Designing a minibinder against an acyl-CoA thioesterase

The surface that this binder covers on an acyl-CoA thioesterase from Acetobacteraceae consists of an exposed beta-strand edge, a neighbouring helix with both hydrophobic and acidic side chains, and loops at either end. Every structure and binding effect described here is predicted by computation, and none is measured.

Target sequence: MRSAITESDRARFLVEGDWSQARHHRIRWSECDMHAHVNHTAYLVLFEDLRVAWWLRCGGGFGPGEPGPAVIHFDVRYLKAAGFDDEVLLTQRTPSFRRSSFVHEYAMWRRGDGLVCSARAVCVLVRSRSGEKTAIPPEVRRALLEVDGATDESGG

Starting binder, 64 residues: GSSFYIKFTLTEYFDVGGNEEVRTFEFLMPPMSAFDDFADYRKAQRKFYKEFRKASKEIQKEFS

The predicted pose of the binder on its target:
Amino acid sequence: MRSAITESDRARFLVEGDWSQARHHRIRWSECDMHAHVNHTAYLVLFEDLRVAWWLRCGGGFGPGEPGPAVIHFDVRYLKAAGFDDEVLLTQRTPSFRRSSFVHEYAMWRRGDGLVCSARAVCVLVRSRSGEKTAIPPEVRRALLEVDGATDESGG
Amino acid sequence: GSSFYIKFTLTEYFDVGGNEEVRTFEFLMPPMSAFDDFADYRKAQRKFYKEFRKASKEIQKEFS
Repeated sequence: MRSAITESDRARFLVEGDWSQARHHRIRWSECDMHAHVNHTAYLVLFEDLRVAWWLRCGGGFGPGEPGPAVIHFDVRYLKAAGFDDEVLLTQRTPSFRRSSFVHEYAMWRRGDGLVCSARAVCVLVRSRSGEKTAIPPEVRRALLEVDGATDESGG
Repeated sequence: GSSFYIKFTLTEYFDVGGNEEVRTFEFLMPPMSAFDDFADYRKAQRKFYKEFRKASKEIQKEFS
């Protein structure tokens, strides 16, 4: 795995484990409910932004008829309520993949407080227009092995 | 072409006063063949986020 966690960020956000993508974020008012707590859907959108960035970095695209990562399972664990103007670190890693699917893990870490939310997504590669489930493209597979350090669980 | 429906399963875990509360939602996406590109599929999926938010509203009140 190519770690994205700096020593400073590990100390400031009390990050546990290692992650191959990290993004600083300050919670916006538009991401909160009327009680100034981050609404549950905002966490999903923030983690989706990491998934999109990951897909593009791997050489993926969003053109017509091209494969894209469709989420089929999403588990989210809300440990503490994040609030307006909180400084957080958003992290992502890819523990494993199969022929046509991969697993992402996500976390949100609050400055001075640590883990406030974690999530796990199972994604399947499916083409728009045709609906065909497809194998992970070679460029994405190389990134999974070399950058993410993901385990190949294809079973083949 | 053939059509494939994707079942999107969302499971929420809440830590409420030291107890774990669990809720599971299942959404049936239109088949990917119904969409020109993946961006349009993502827009359709976000509609389910609105339904999810409405369904989880009561638990969110206890999340603190």

At the start, the binder's first strand pairs with the target's backbone from I72 to Y78, while its helix lies across the target's helix from H40 to E48. Each step makes one or more substitutions in the running best, initially this starting design. Substitutions always refer to the binder.

1. In the binder's first strand, K7 grazes target I72, while E12 hydrogen-bonds to target H40 and rests against V76 and Y78. Are K7->P and E12->M together predicted to gain affinity? Result: Yes, predicted affinity improves, and this becomes the running best. The pose shifts, with M12 lying against target H40 and Y78 and P7 brushing target V71 and I72. Methionine may suit those rings better than a charged side chain does, but neither substitution can be credited alone.

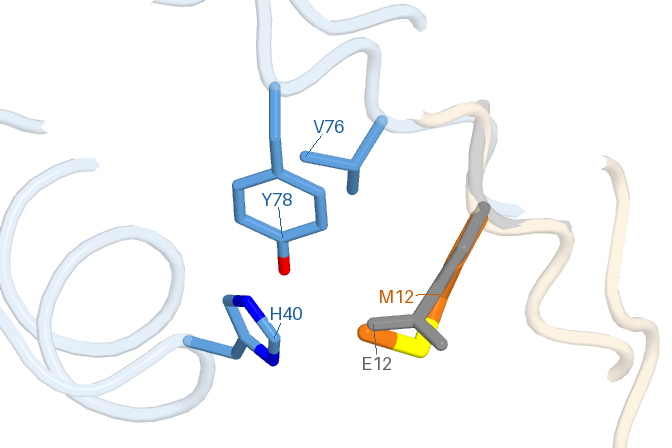
E12->M beside target H40, V76 and Y78, with the old side chain gray, the new one orange and target residues blue. Only one of the repeated predictions is pictured each time, with dashes for its possible hydrogen bonds; the discussion ignores those that don't recur across predictions.

2. In a binder loop, M32 leans on target F62, and S33 touches target S128 and makes a backbone hydrogen bond to it. Is the variant with M32->D and S33->D a stronger predicted binder than the running best? Result: No, it is computed to be weaker and is set aside. Both aspartates make only glancing contact, and binder P31 comes off target A70. Adjacent negative charges are probably costly to remove from water on this partly nonpolar surface.

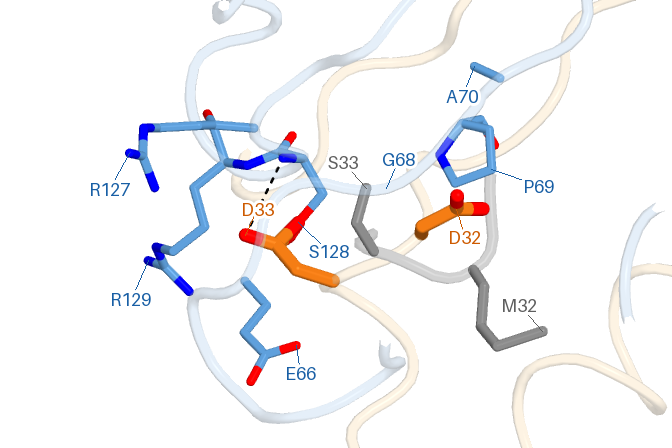
M32->D and S33->D with target E66, G68 to A70 and R127 to R129.

3. L10 in the binder's first strand sits against target L44 and F74, and Q60 in its helix meets target H40. Would L10->F with Q60->S likely compromise the binder's hold on the target? Result: Yes, the modelled hold weakens, and neither is kept. F10 retains leucine's partners and adds target V76, but S60 hardly reaches target H40, and binder F14 loses that histidine. The cause could be crowding by the ring, the shorter reach of serine, or both.

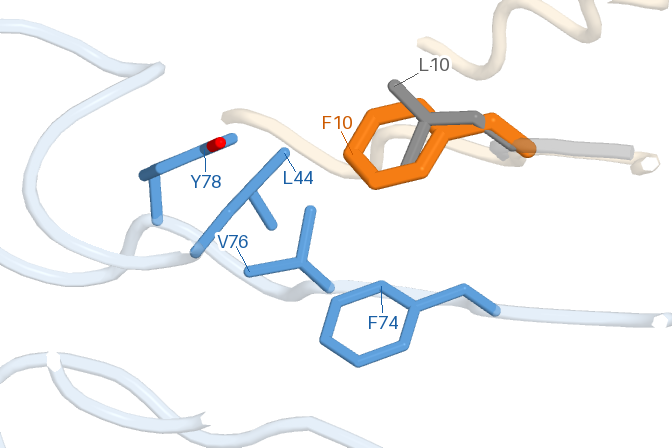
L10->F with target L44, F74, V76 and Y78.

4. Binder F8, on the first strand, covers target V71, I72 and F74. Is F8->R expected to be a gain-of-affinity substitution? Result: No, it reduces predicted affinity, so F8 stays. Arginine touches target V71 and hydrogen-bonds to its backbone, but gives up I72 and F74. The new polar bond apparently cannot replace an aromatic ring on this hydrophobic patch.

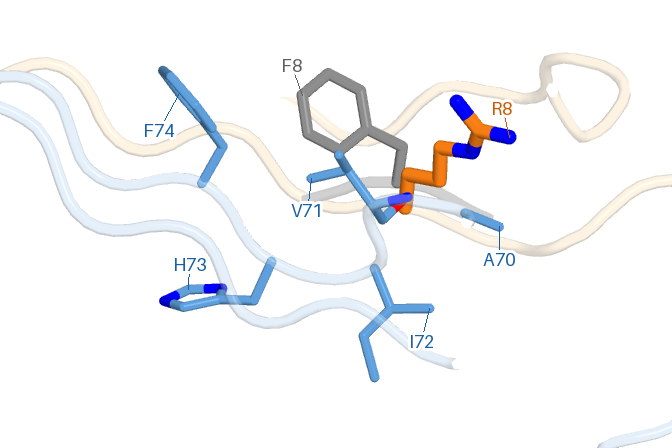
F8->R with target residues A70 to F74.

5. Near the binder's N-terminus, loop residue F4 lies over target V126, R129, S130 and G131. Is the F4->N variant a stronger predicted binder than the running best? Result: No, it is computed to be about equivalent, and F4 is retained. Asparagine keeps contact with target R129 and hydrogen-bonds to the backbone of S128. On this more polar loop, a hydrogen bond may offset the lost packing.

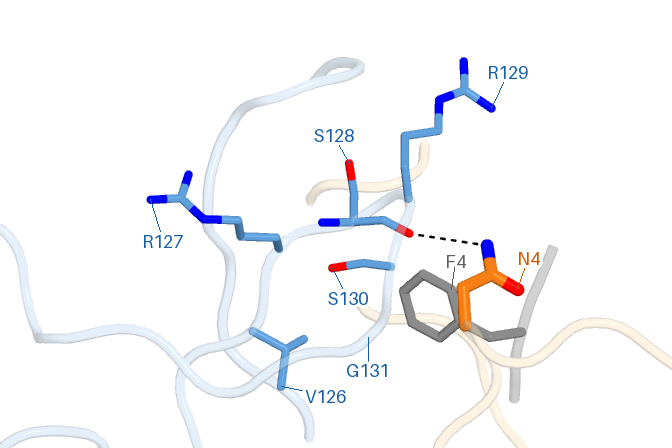
F4->N with target residues V126 to G131.

6. The binder's strand residue L10 nestles against target L44 and F74, while its helix residue R53 skims target N39 and T41. Would L10->K with R53->G likely compromise the hold? Result: Yes, the predicted hold is far weaker, and the pair is discarded. No reliable bound arrangement emerges, so new contacts cannot be described. Burying lysine's charge among hydrophobic residues is a plausible cause, though glycine could also destabilize the helix.

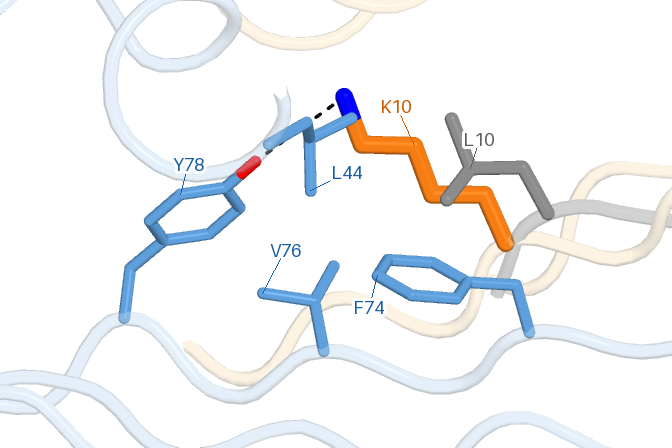
L10->K with target L44, F74, V76 and Y78.

7. D15 in the binder's first strand lightly touches target Y78, and F38 in its helix has no consistent partner in the running best. Are D15->N and F38->Y together predicted to gain affinity? Result: Yes, computed affinity improves, and both carry forward. N15 still only brushes target Y78, whereas Y38 settles against target V52 and F62. Farther away, binder Q60 gains target D33 and N39, while binder F52 and S56 leave target H40. Tyrosine's new packing is a reasonable explanation, although it is not tested alone.

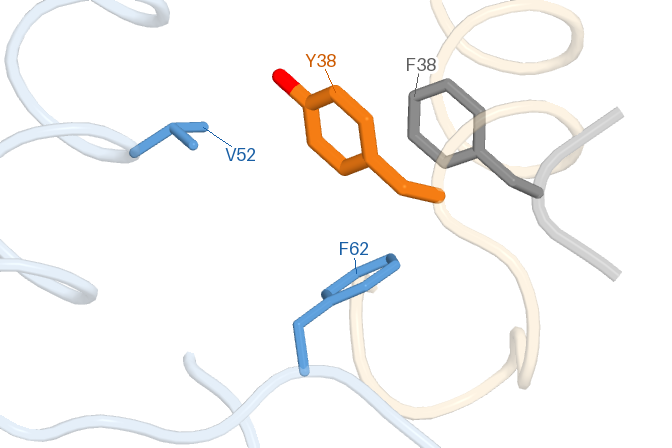
F38->Y with target V52 and F62.

8. Near the end of the binder's helix, Q60 now hydrogen-bonds to target D33 and H40 and touches N39. The binder's terminal S64 hydrogen-bonds to target D33 and H37. Is the variant with Q60->S and S64->M a stronger predicted binder than the running best? Result: No, it is modelled as much weaker and is dropped. S60 merely grazes target H40, and M64 grazes target H35. Serine is probably too short to replace glutamine, and methionine lacks the hydroxyl that this polar patch seems to favor.

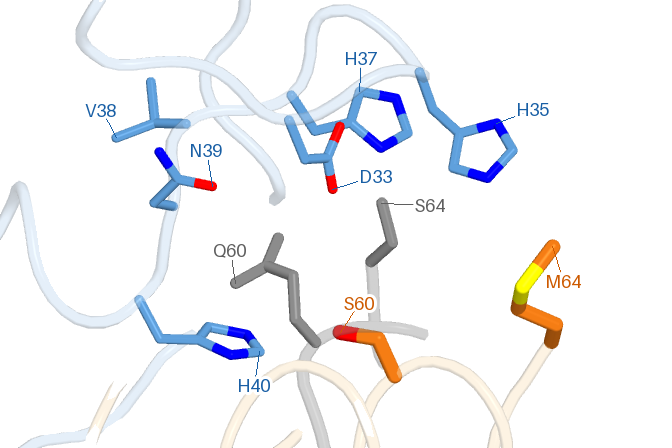
Q60->S and S64->M with target D33, H35 and H37 to H40.

9. F8 on the binder's first strand contacts target V71 and I72, and E20 on its second strand forms a salt bridge with target R77. Would F8->I with E20->L likely compromise the hold? Result: Yes, the hold is predicted to loosen, so the running best stands. I8 keeps the same partners, but L20 cannot pair with the arginine's charge, and binder Q60 loses target D33 and N39. These polar losses may outweigh the contacts gained along the first strand.

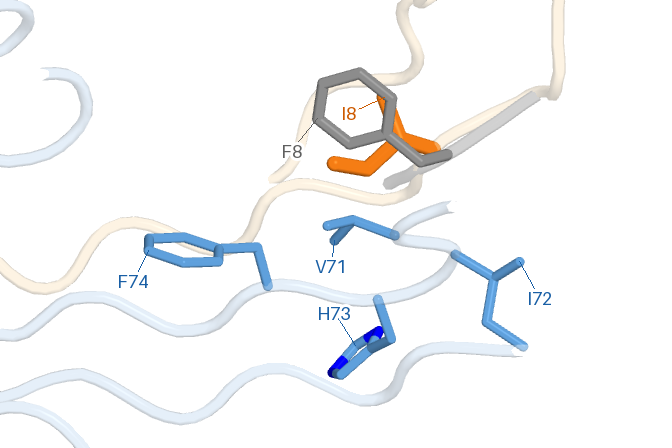
F8->I with target residues V71 to F74.

10. R53 on the binder's helix makes only light contact with target S30, N39 and T41. Is R53->K expected to be a gain-of-affinity substitution? Result: No, predicted affinity is essentially unchanged, and R53 stays. Lysine similarly skims target N39 and T41. Exchanging one long, positive side chain for another probably matters little at such a loose contact.

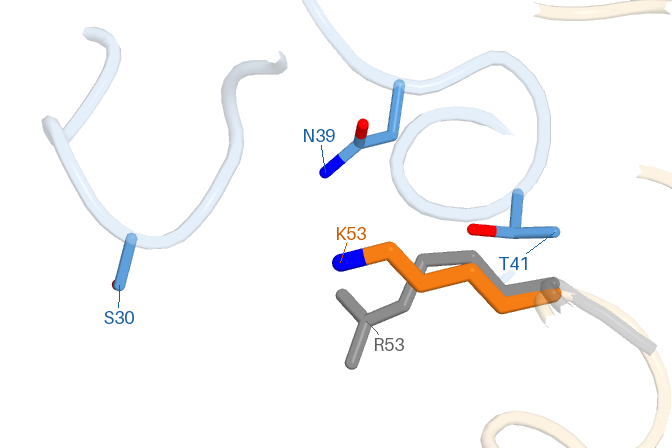
R53->K with target S30, N39 and T41.

11. Binder loop residue S33 sits against target P67 and S128 and hydrogen-bonds to the backbone of V126. Is the S33->A variant a stronger predicted binder than the running best? Result: Yes, it is computed to be stronger and becomes the running best. Alanine keeps target P67 and S128 but gives up the hydrogen bond. No new contact explains the gain. One possibility is that a small nonpolar group is easier to bury here than serine's hydroxyl or the aspartate tried earlier.

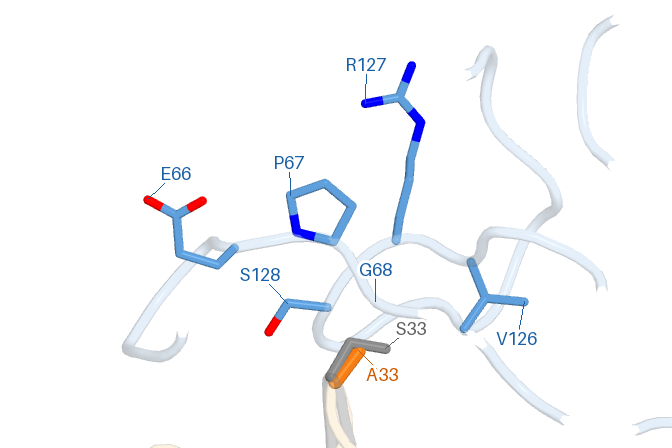
S33->A with target E66 to G68 and V126 to S128.

12. F63, at the end of the binder's helix, only brushes target H40. Would F63->V likely compromise the hold? Result: Yes, the modelled hold weakens, so F63 remains. Valine brushes the same histidine, but binder Q60 loses target N39 and its bond to the H40 backbone, and binder S64 loses its bond to target D33. Beta-branched valine is a poorer helix former and may unsettle these neighbours.

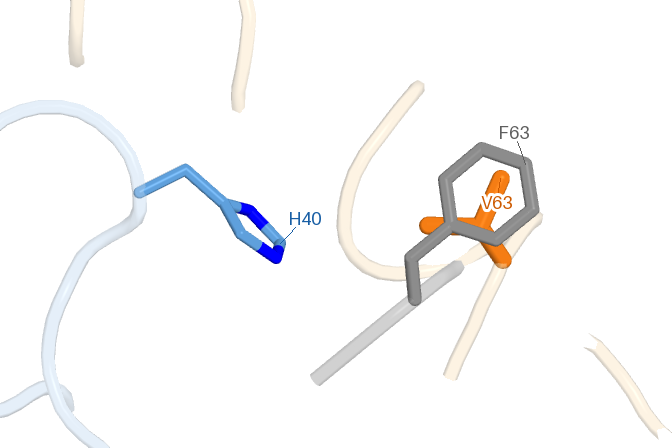
F63->V with target H40.

13. Binder loop residue D37 grazes target F62, while helix residue Q60 hydrogen-bonds to target D33 and H40 and rests on N39. Are D37->W and Q60->R together predicted to gain affinity? Result: No, predicted affinity falls sharply, and both are rejected. W37 reaches target S128 and R129, but R60 finds no stable partner. Losing glutamine's hydrogen bonds is a likely cause, consistent with step 8, although the bulky tryptophan may contribute.

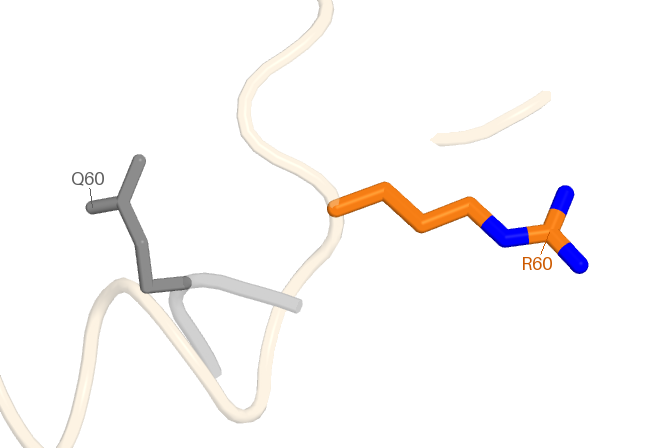
Q60->R, with the old binder laid onto the new pose and no target residue close enough to be drawn.

14. Binder loop residue F4 covers target V126, S128, R129 and G131. On the binder's first strand, Y13 lies against target D75 and R77 and pairs through its backbone with V76 and Y78. Is the variant with F4->Q and Y13->W a stronger predicted binder than the running best? Result: No, it is computed to be far weaker and is not kept. Q4 has no lasting contact, and W13 preserves the pairing and target R77 but loses D75. Since position 4 tolerates asparagine, tryptophan may be the larger problem, but glutamine makes no compensating hydrogen bond and could share the blame.

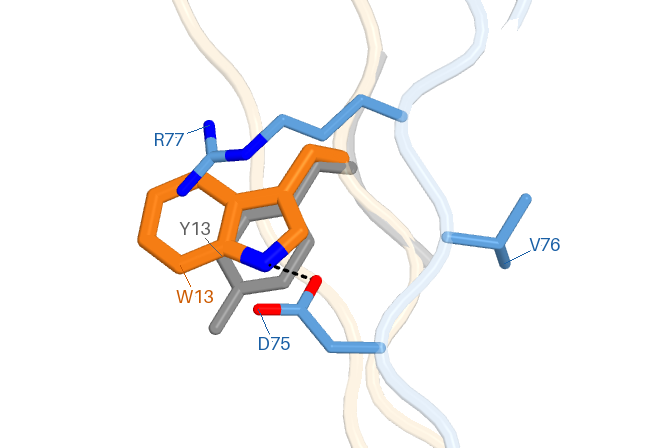
Y13->W with target D75, V76 and R77.

15. The binder's strand residue F8 now rests on target V71 and F74, and its helix residue F63 skims target H40. Would F8->V with F63->G likely compromise the hold? Result: Yes, a weaker hold is predicted, and both phenylalanines stay. V8 touches target V71 and I72 but misses F74, while G63 has no steady partner. Binder L10 also loses target L44, and binder F14 loses target H40 and Y78. Poorer strand packing and a more flexible helix end could each play a part.

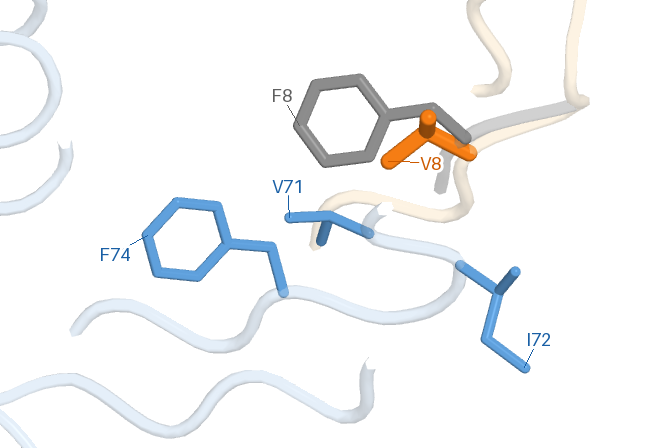
F8->V with target V71, I72 and F74.

16. Binder Y13 lies over target D75 and R77 within the strand pairing, while R42 on the binder's helix just reaches target D49. Are Y13->Q and R42->A together predicted to gain affinity? Result: No, computed affinity drops steeply, and the running best stands. Q13 keeps the backbone pairing and hydrogen-bonds to target R77 but loses D75, and A42 makes no consistent contact. As in step 14, tyrosine's fit across both side chains may matter, although removing a positive charge near the target's acidic helix could also hurt.

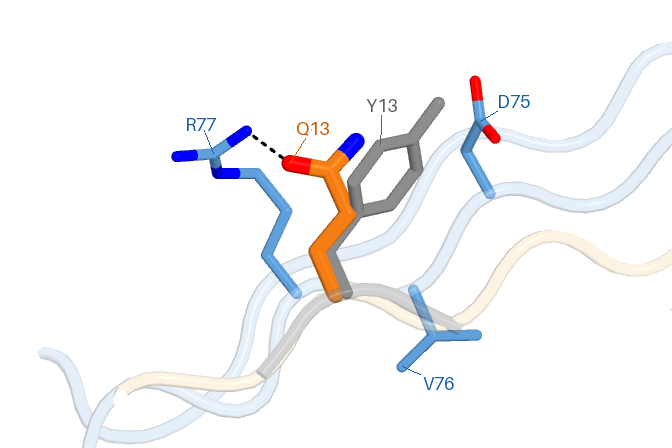
Y13->Q with target D75, V76 and R77.

17. On the binder's helix, R42 lightly contacts target D49, and F63 lightly contacts target H40. Is the variant with R42->Q and F63->G a stronger predicted binder than the running best? Result: No, it is modelled as weaker and is set aside. Neither new residue keeps a steady contact, and binder F14, M32 and Y41 lose target H40, V52 and F62, respectively. The faint original contacts explain little, so reduced helix stability or lost charge attraction may be responsible.

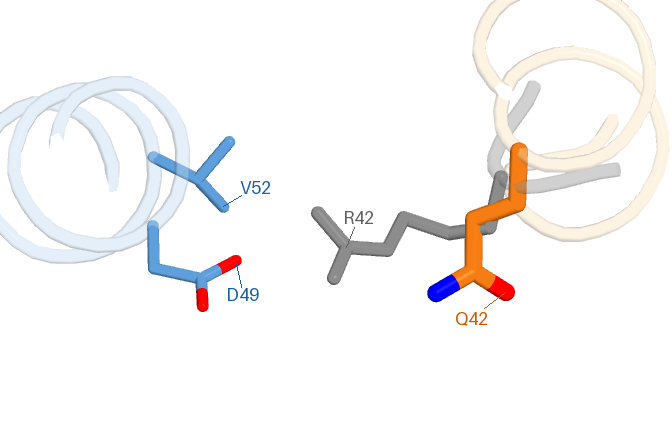
R42->Q with target D49 and V52.

18. At the start of the binder's first strand, I6 sits on target A70, and P7 brushes target V71 and I72. Would I6->W with P7->L likely compromise the hold? Result: Yes, the predicted hold is much weaker, and neither is kept. W6 trades target A70 for I72, V124, V126 and K133, while L7 grazes target I72. Binder M32 also loses target V52 and W55. The large ring or the loss of proline's rigidity may disturb how the rest of the binder sits.

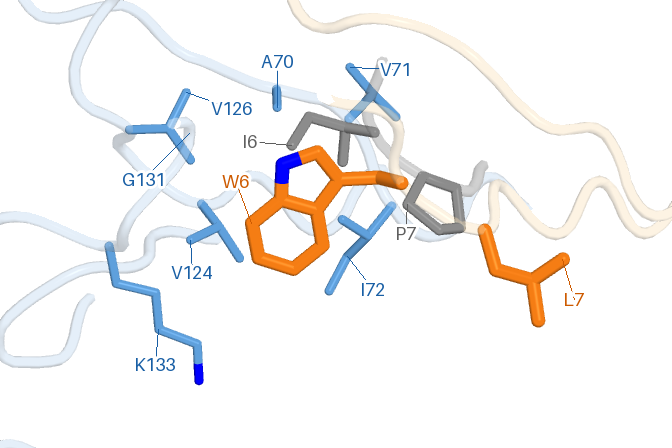
The overall best design comes from step 11 and carries K7->P, E12->M, D15->N, S33->A and F38->Y. It is predicted to bind far better than the starting design, with a confidently modelled interface.

Final sequence: GSSFYIPFTLTMYFNVGGNEEVRTFEFLMPPMAAFDDYADYRKAQRKFYKEFRKASKEIQKEFS

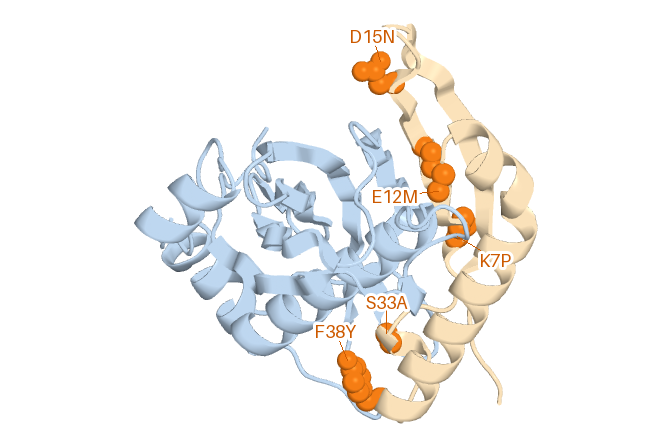
The whole final complex, with the target pale blue, the binder pale orange and side chains that differ from the start as orange spheres.

The predictions favor a binder whose residues 9, 11 and 13 pair with the target's backbone from I72 to Y78. Along that strand, they favor phenylalanine at 8 and leucine at 10 against target V71, F74 and L44, and tyrosine at 13 across target D75 and R77, with binder E20 supplying a salt bridge. Methionine at 12, introduced together with proline at 7, joins binder F14 against target Y78.

At one end of the site, the favored design places binder M32 and Y38 on the hydrophobic patch around target V52 and F62, with a small alanine at 33 against target P67 and S128. In the middle, binder Y41, Q45 and Y49 hydrogen-bond to target E48, although no step tests them. At the other end, the predictions favor the neutral polar side chains of binder Q60 and S64 for target D33, H37 and H40, apparently supported by binder F63.

The predictions tolerate asparagine at binder position 4 and lysine at 53. They argue against charges at 8, 10, 32 and 33, serine or arginine at 60, valine or glycine at 63, and tryptophan at 6 or 13. Most of these cautions come from paired substitutions, so the firmest are those against F8->R and F63->V, each tested alone.